User: What surface does this nanobody cover on its target, an archaeal HNH domain-containing protein?

Target sequence: MTLKQSTTQIVNSMIDEYGFLFCQYCNRSDGPLSPPHHIIFKSERPGHPELHNVRNLILLCFECHDKFHGKIKGFTKHGMRKELIVERNLNKLFGD

Starting nanobody: EVQLVESGGGLVQAGGSLRLSCVASGIIIGLSNMAWYRQPPGNERDWVATIIGSFEVEADSVKGRFTVSRDNAKNTLYLQMNSLEPEDTATYYCWDFTNRIWGQGTLVTVSS

Advisor: It covers a helical face of the target, including Leu3, Lys4, Thr7, Val11 and Ile15, and the neighbouring loops around Phe20 and from Ser29 to Pro36. The nanobody's CDR2 and framework Trp47 meet the helical face, while all three CDRs touch the loops. Numbering runs sequentially along each chain, without an antibody scheme. All structures and binding outcomes here are computed, and none is measured.

User: With the starting design as the reference, what does changing Arg100 to Phe in CDR3 do?

Advisor: The variant is predicted to bind more weakly. Arg100 donates a hydrogen bond to the target's Ser29, which a phenyl ring cannot do. That loss may matter, but the variant's placement is too uncertain to show what Phe does instead.

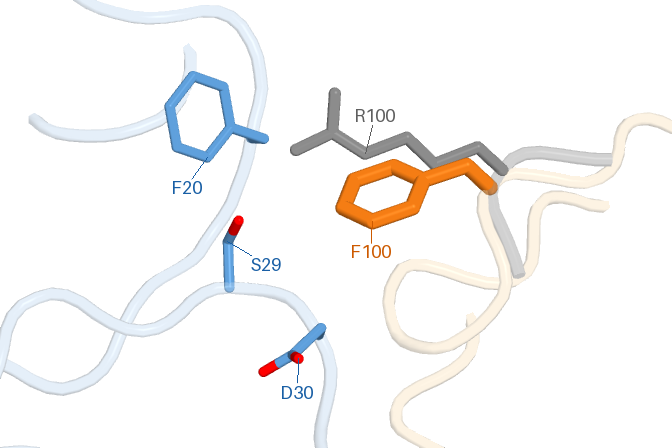
Arg100 to Phe near the target's Phe20, Ser29 and Asp30, with the old side chain gray, the new one orange and target residues blue. These views use one predicted model apiece and draw its polar contacts as dashes; the text follows the consensus of the predictions, so the two can differ.

User: What about Phe97 to Val, in the same loop?

Advisor: It ranks lower than the reference. Phe97 rests on a hydrophobic patch formed by the target's Ile15, Phe20 and Leu21. Val is probably too short to span it, although the model gives no reliable arrangement to confirm this.

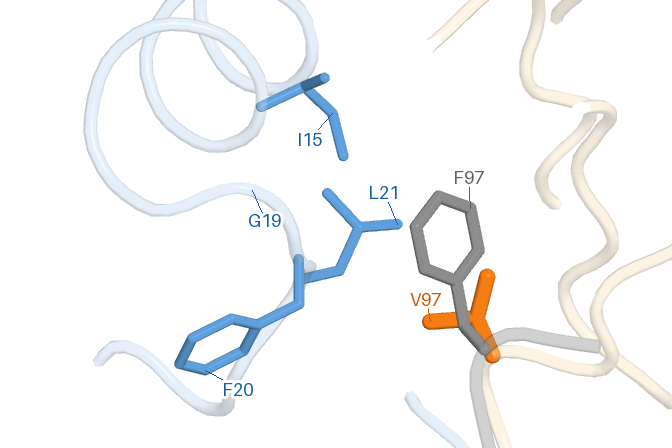
Phe97 to Val, with target residues Ile15, Phe20 and Leu21.

User: And next door, Thr98 to Ile?

Advisor: This variant is expected to be a much stronger binder, and it becomes the reference. Thr98 packs only against the target's Gly31, whereas Ile also reaches Asp30 and Pro32. The binder's Asn33 gains a hydrogen bond to the Gly31 backbone, while its Ile52 loses touch with the target's Leu21. Ile keeps the branching of Thr but replaces the hydroxyl with more hydrocarbon, which plausibly fits better over the exposed glycine and the proline ring.

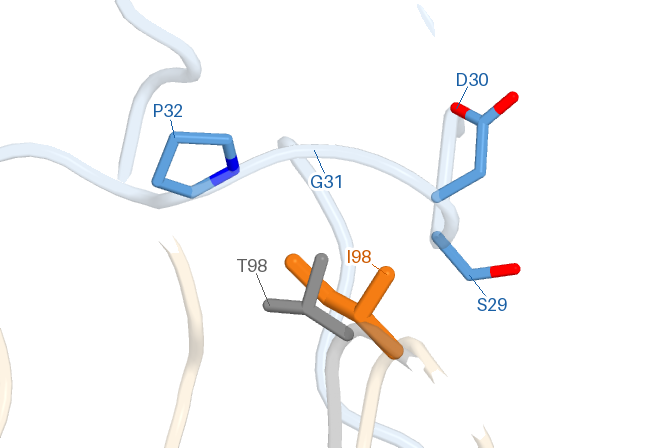
Thr98 to Ile beside the target loop from Ser29 to Pro32.

User: How does Glu58 to Asp in CDR2 compare?

Advisor: It is predicted to bind more tightly, so Asp58 joins Ile98 in the reference. Either acid forms a salt bridge with the target's Lys4, but with Asp in place, the binder's Glu56 pairs with that lysine too. The shorter side chain may hold Lys4 where both carboxylates can reach it.

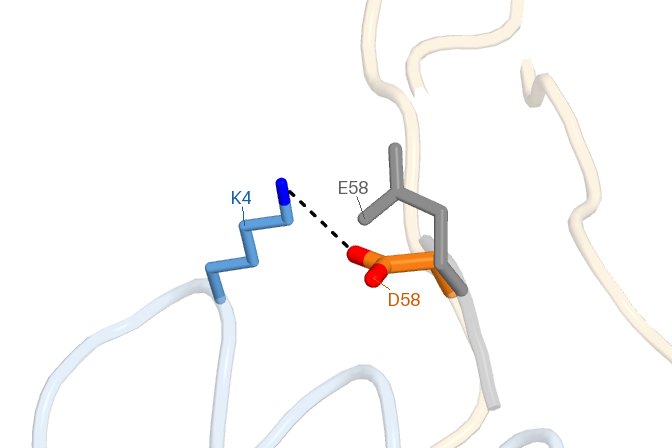
Glu58 to Asp, with the target's Lys4.

User: What happens with Phe55 to Gln, also in CDR2?

Advisor: The variant is far less likely to bind, by the model. In the reference, Phe55 lies against the target's Leu3, Lys4, Thr7, Pro35 and Pro36, linking helix and loop. A flexible polar amide is presumably a poor substitute for the ring there, though no dependable binding geometry emerges for Gln.

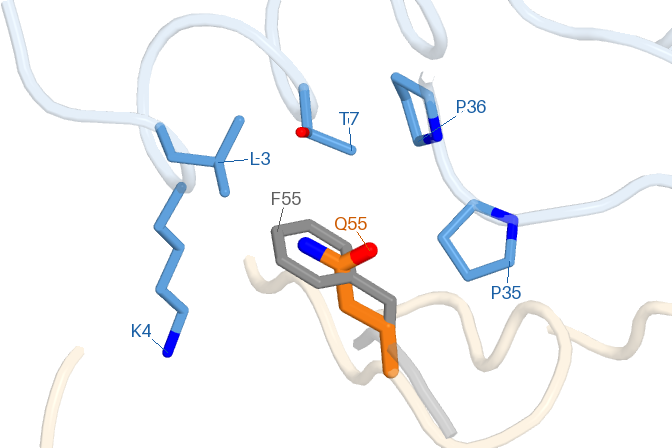
Phe55 to Gln among the target's Leu3, Lys4, Thr7, Pro35 and Pro36.

User: And Phe55 to Gly?

Advisor: That is expected to reduce affinity sharply. With no side chain, the position keeps no consistent contact with the target. The binder's Val57 also leaves the target's Thr7, and Asp58 loses its salt bridge to Lys4, suggesting that the ring helps seat the surrounding stretch of CDR2.

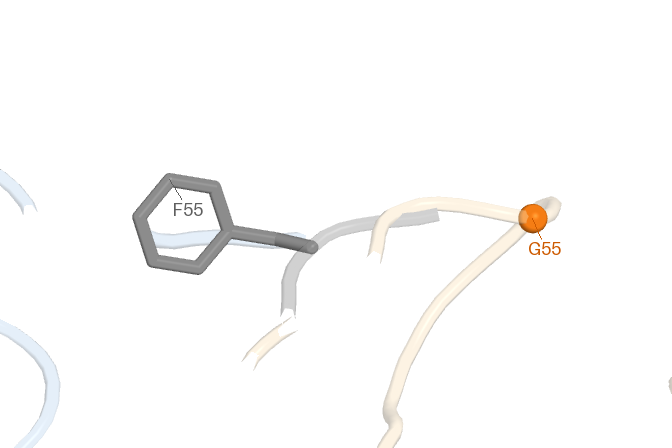
Phe55 to Gly, with the old binder overlaid on the new pose and no target residue near enough to draw.

User: What does Asp58 to Tyr do?

Advisor: It ranks far lower. Tyr is bulky and uncharged, so it cannot replace the salt bridge between Asp58 and the target's Lys4. The model cannot place this variant with confidence, so the lost charge is a likely explanation rather than a demonstrated one.

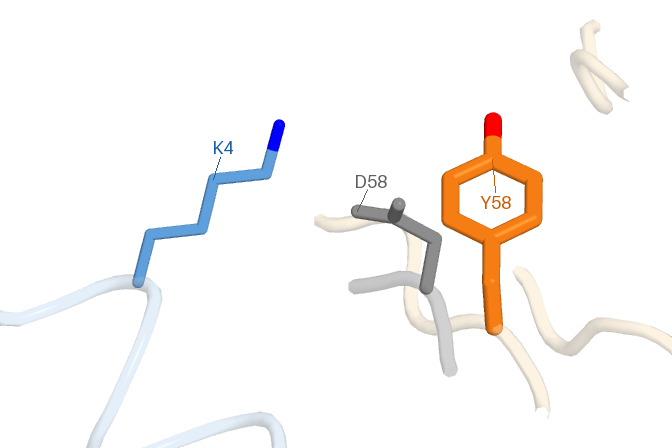
Asp58 to Tyr, with the target's Lys4.

User: Back in CDR3, how does Ile98 to Asn fare?

Advisor: The prediction is for much weaker binding. Asn makes a hydrogen bond to the backbone of the target's Gly31 but gives up Ile's packing across Asp30, Gly31 and Pro32. Elsewhere, the binder's Asn33 gains contact with the target's Leu21, and Ile52 loses the target's Ser34. The new bond apparently does not repay the lost packing, perhaps because an amide must shed water to make it.

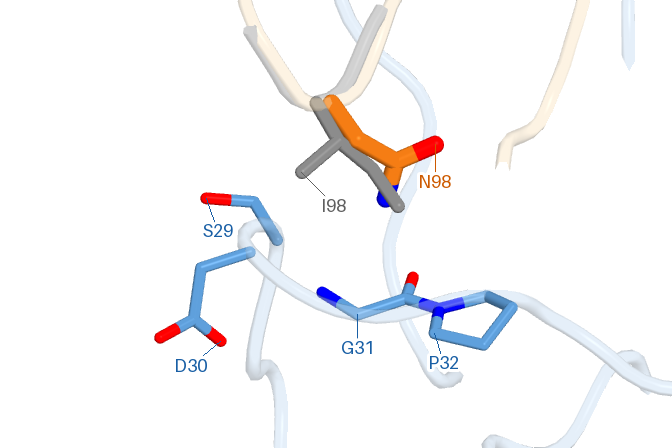
Ile98 to Asn beside target residues Ser29 to Pro32.

User: What about Phe55 to Ile?

Advisor: This is expected to be a much weaker binder. Ile still touches the target's Leu3, Thr7 and Pro35, but misses Lys4 and Pro36. The Asp58 salt bridge also disappears, although the binder's Asn33 adds packing on the target's Leu33. Hydrophobicity alone seems insufficient without the breadth of the ring.

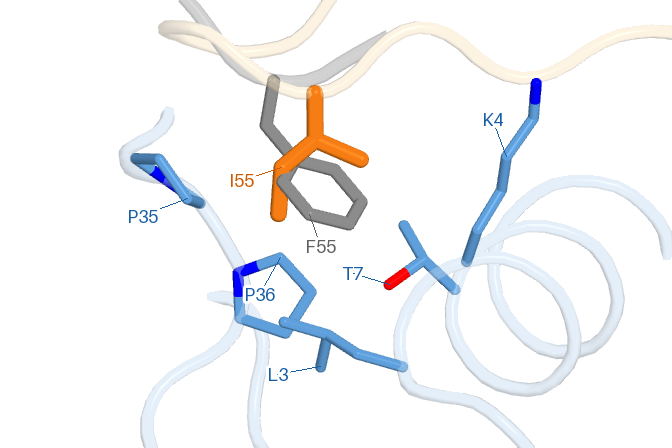
Phe55 to Ile, with the target's Leu3, Lys4, Thr7, Pro35 and Pro36.

User: Elsewhere in CDR2, what does Ile52 to Ser do?

Advisor: It ranks about level with the reference, which keeps Ile. Packing against the target's Leu33, Ser34 and Leu59 gives way to a hydrogen bond with the Leu33 backbone. The binder's Asn33 loses its own bond to that backbone and shifts its packing from the target's Pro32 to Leu21. Phe55 leaves the target's Leu3 and picks up Leu33 and Ser34. These exchanges may roughly cancel.

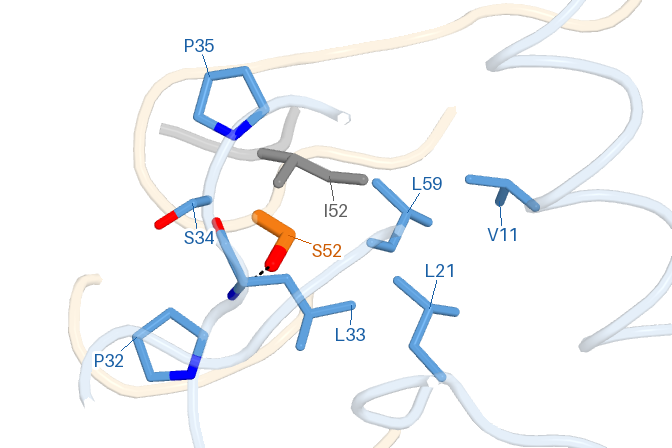
Ile52 to Ser near the target's Leu33, Ser34 and Leu59.

User: How about Phe97 to Leu?

Advisor: A large drop in affinity is predicted. Leu holds on to the target's Leu21 but no longer reaches Ile15 or Phe20. The binder's Arg100 regains its hydrogen bond to the target's Ser29, evidently without making up the difference. Together with the Val result, this suggests that the patch needs the reach and flat face of an aromatic ring.

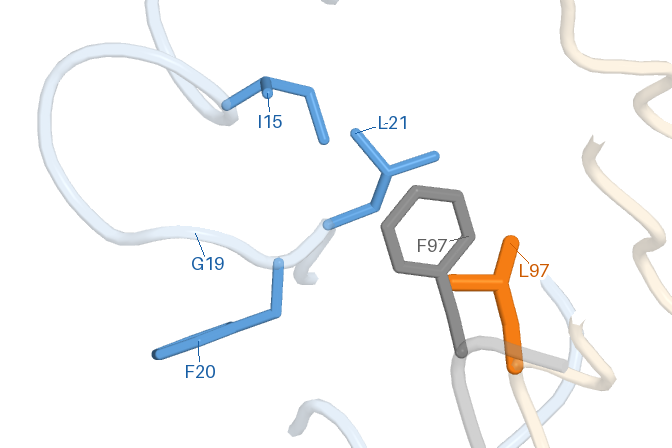
Phe97 to Leu against target residues Ile15, Phe20 and Leu21.

User: And Ile52 to Phe?

Advisor: Predicted binding is essentially unchanged, and Ile stays. Phe keeps the contacts with the target's Leu33, Ser34 and Leu59 and adds Val11 and Pro35, while the binder's Arg100 bonds to the target's Ser29. There appears to be room for a ring, but the contacts do not explain why the extra packing brings no gain.

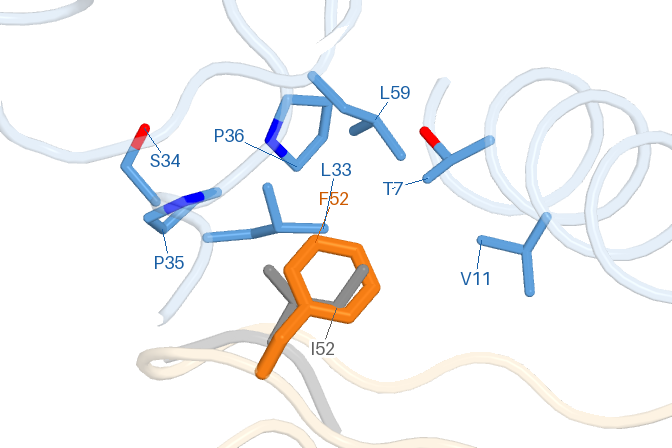
Ile52 to Phe among the target's Val11, Leu33, Ser34, Pro35 and Leu59.

User: What is the effect of Arg100 to Ile?

Advisor: The variant is less likely to bind, by the model. In the current reference, Arg100 only grazes the target's Phe20 and Ser29, and Ile makes no lasting contact. Since Phe also ranks lower here, a long polar side chain may suit this edge of the interface, but such light contacts leave the reason uncertain.

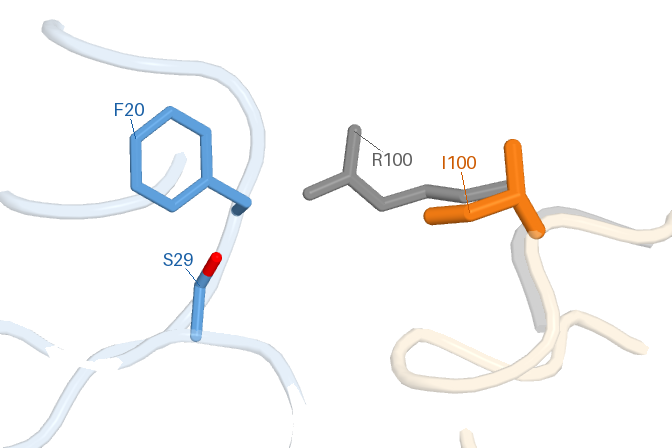
Arg100 to Ile, with the target's Phe20 and Ser29.

User: What about Ile52 to Val?

Advisor: It is predicted to bind far more weakly. Val retains only the target's Leu33, losing Ser34 and Leu59, and the binder's Phe55 slips off the target's Leu3 and Lys4. Size alone cannot explain this, because the smaller Ser is tolerated. Possibly Val loses packing without offering the side-chain hydrogen bond that Ser can make.

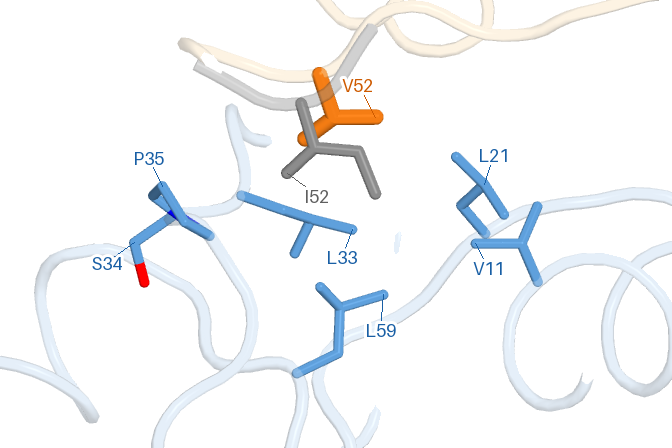
Ile52 to Val near target residues Leu33, Ser34 and Leu59.

User: How does Phe55 to His compare with the reference?

Advisor: It ranks much lower. His stays against the target's Pro35 and Pro36 but loses Leu3, Lys4 and Thr7 on the helix, and the salt bridge from Asp58 goes as well. The smaller, more polar ring seems unable to join helix and loop as Phe does.

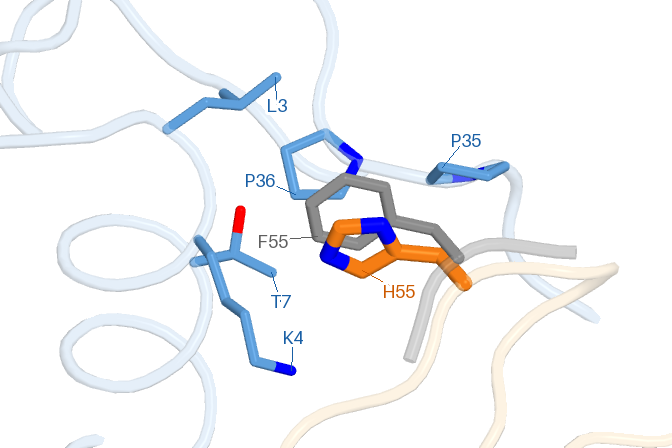
Phe55 to His, with the target's Leu3, Lys4, Thr7, Pro35 and Pro36.

User: And Ile98 to Ser?

Advisor: The model expects a far weaker binder. Where Ile packs on the target's Asp30, Gly31 and Pro32, Ser merely brushes the stretch from Ser29 to Pro32, though the binder's Arg100 does bond to Ser29. Thr, Asn and Ser all fall short of Ile, which points to a preference for nonpolar bulk.

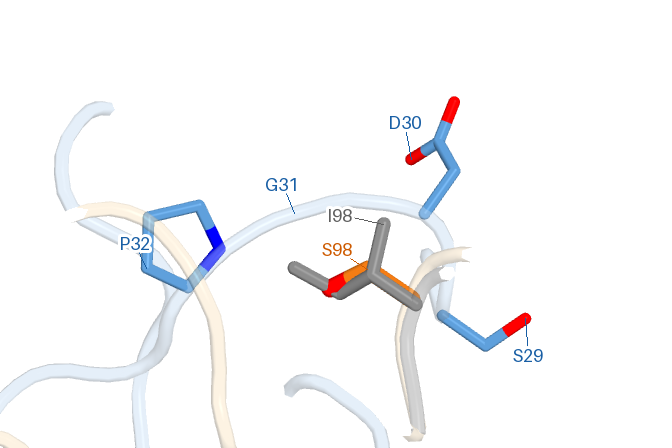
Ile98 to Ser beside the target's Ser29, Asp30, Gly31 and Pro32.

User: What does Ile52 to Glu do?

Advisor: It is expected to reduce affinity greatly. Glu would put a negative charge where Ile meets the target's Leu33, Ser34 and Leu59. Burying a carboxylate beside leucines is usually costly, which could distinguish it from neutral Ser, but the variant has no trustworthy pose in which to check this.

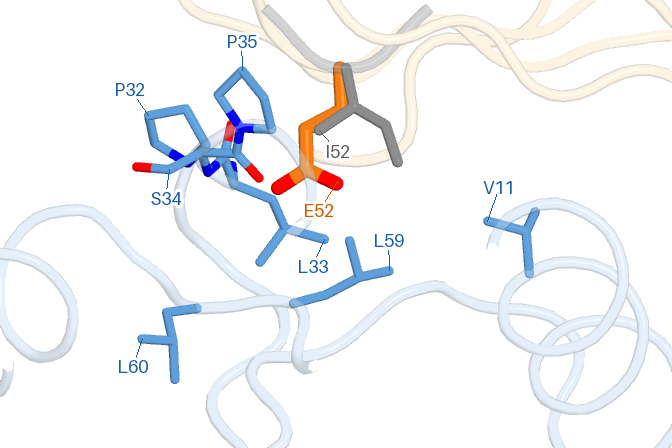
Ile52 to Glu, overlaid on the earlier design's pose, near the target's Val11, Leu33, Ser34 and Leu59.

User: In CDR1, what about Ile29 to Leu?

Advisor: It ranks about the same, and the change is not kept. Neither side chain makes steady contact with the target, so exchanging these similar residues would be expected to matter little.

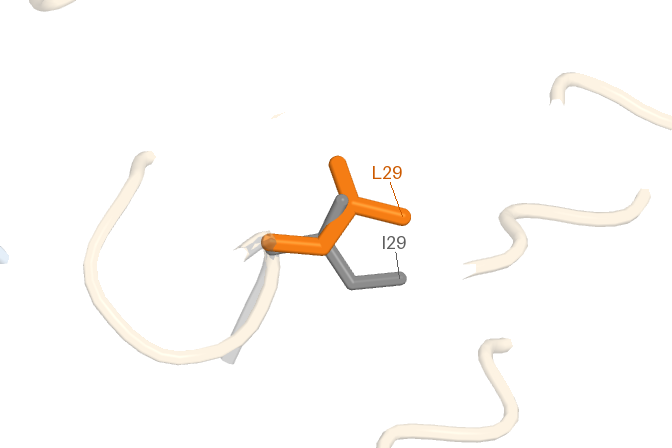
Ile29 to Leu, with no target residue close enough to draw.

User: Which design comes out best overall?

Advisor: The one carrying Thr98 to Ile and Glu58 to Asp. It ranks far above the starting nanobody, and its predicted interface is moderately confident.

Final sequence: EVQLVESGGGLVQAGGSLRLSCVASGIIIGLSNMAWYRQPPGNERDWVATIIGSFEVDADSVKGRFTVSRDNAKNTLYLQMNSLEPEDTATYYCWDFINRIWGQGTLVTVSS

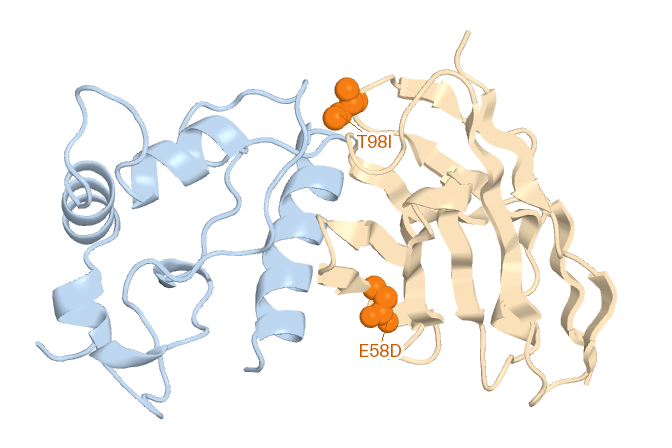
The whole final complex, with the target pale blue, the binder pale orange and the changed side chains, Asp58 and Ile98, as orange spheres.

User: So what does this target want from a binder?

Advisor: The predictions favor Phe at binder position 55, linking the target's helix to Pro35 and Pro36, and Phe at 97, covering the target's Ile15, Phe20 and Leu21. They favor nonpolar Ile at 98, over the target's Asp30 to Pro32, and an acid at 58, preferably Asp, sharing the target's Lys4 with Glu56. The binder's Asn33 bonds to the target's loop backbone, and Trp47 and Val57 pack on the helix, but these residues are not varied, so their preferences are unknown.

The predictions argue against smaller side chains at binder positions 55 and 97, small polar ones at 98, losing the charge at 58, and replacing Arg100 with Phe or Ile. Position 52 accepts Ile, Phe or Ser, while Val and Glu are best avoided there.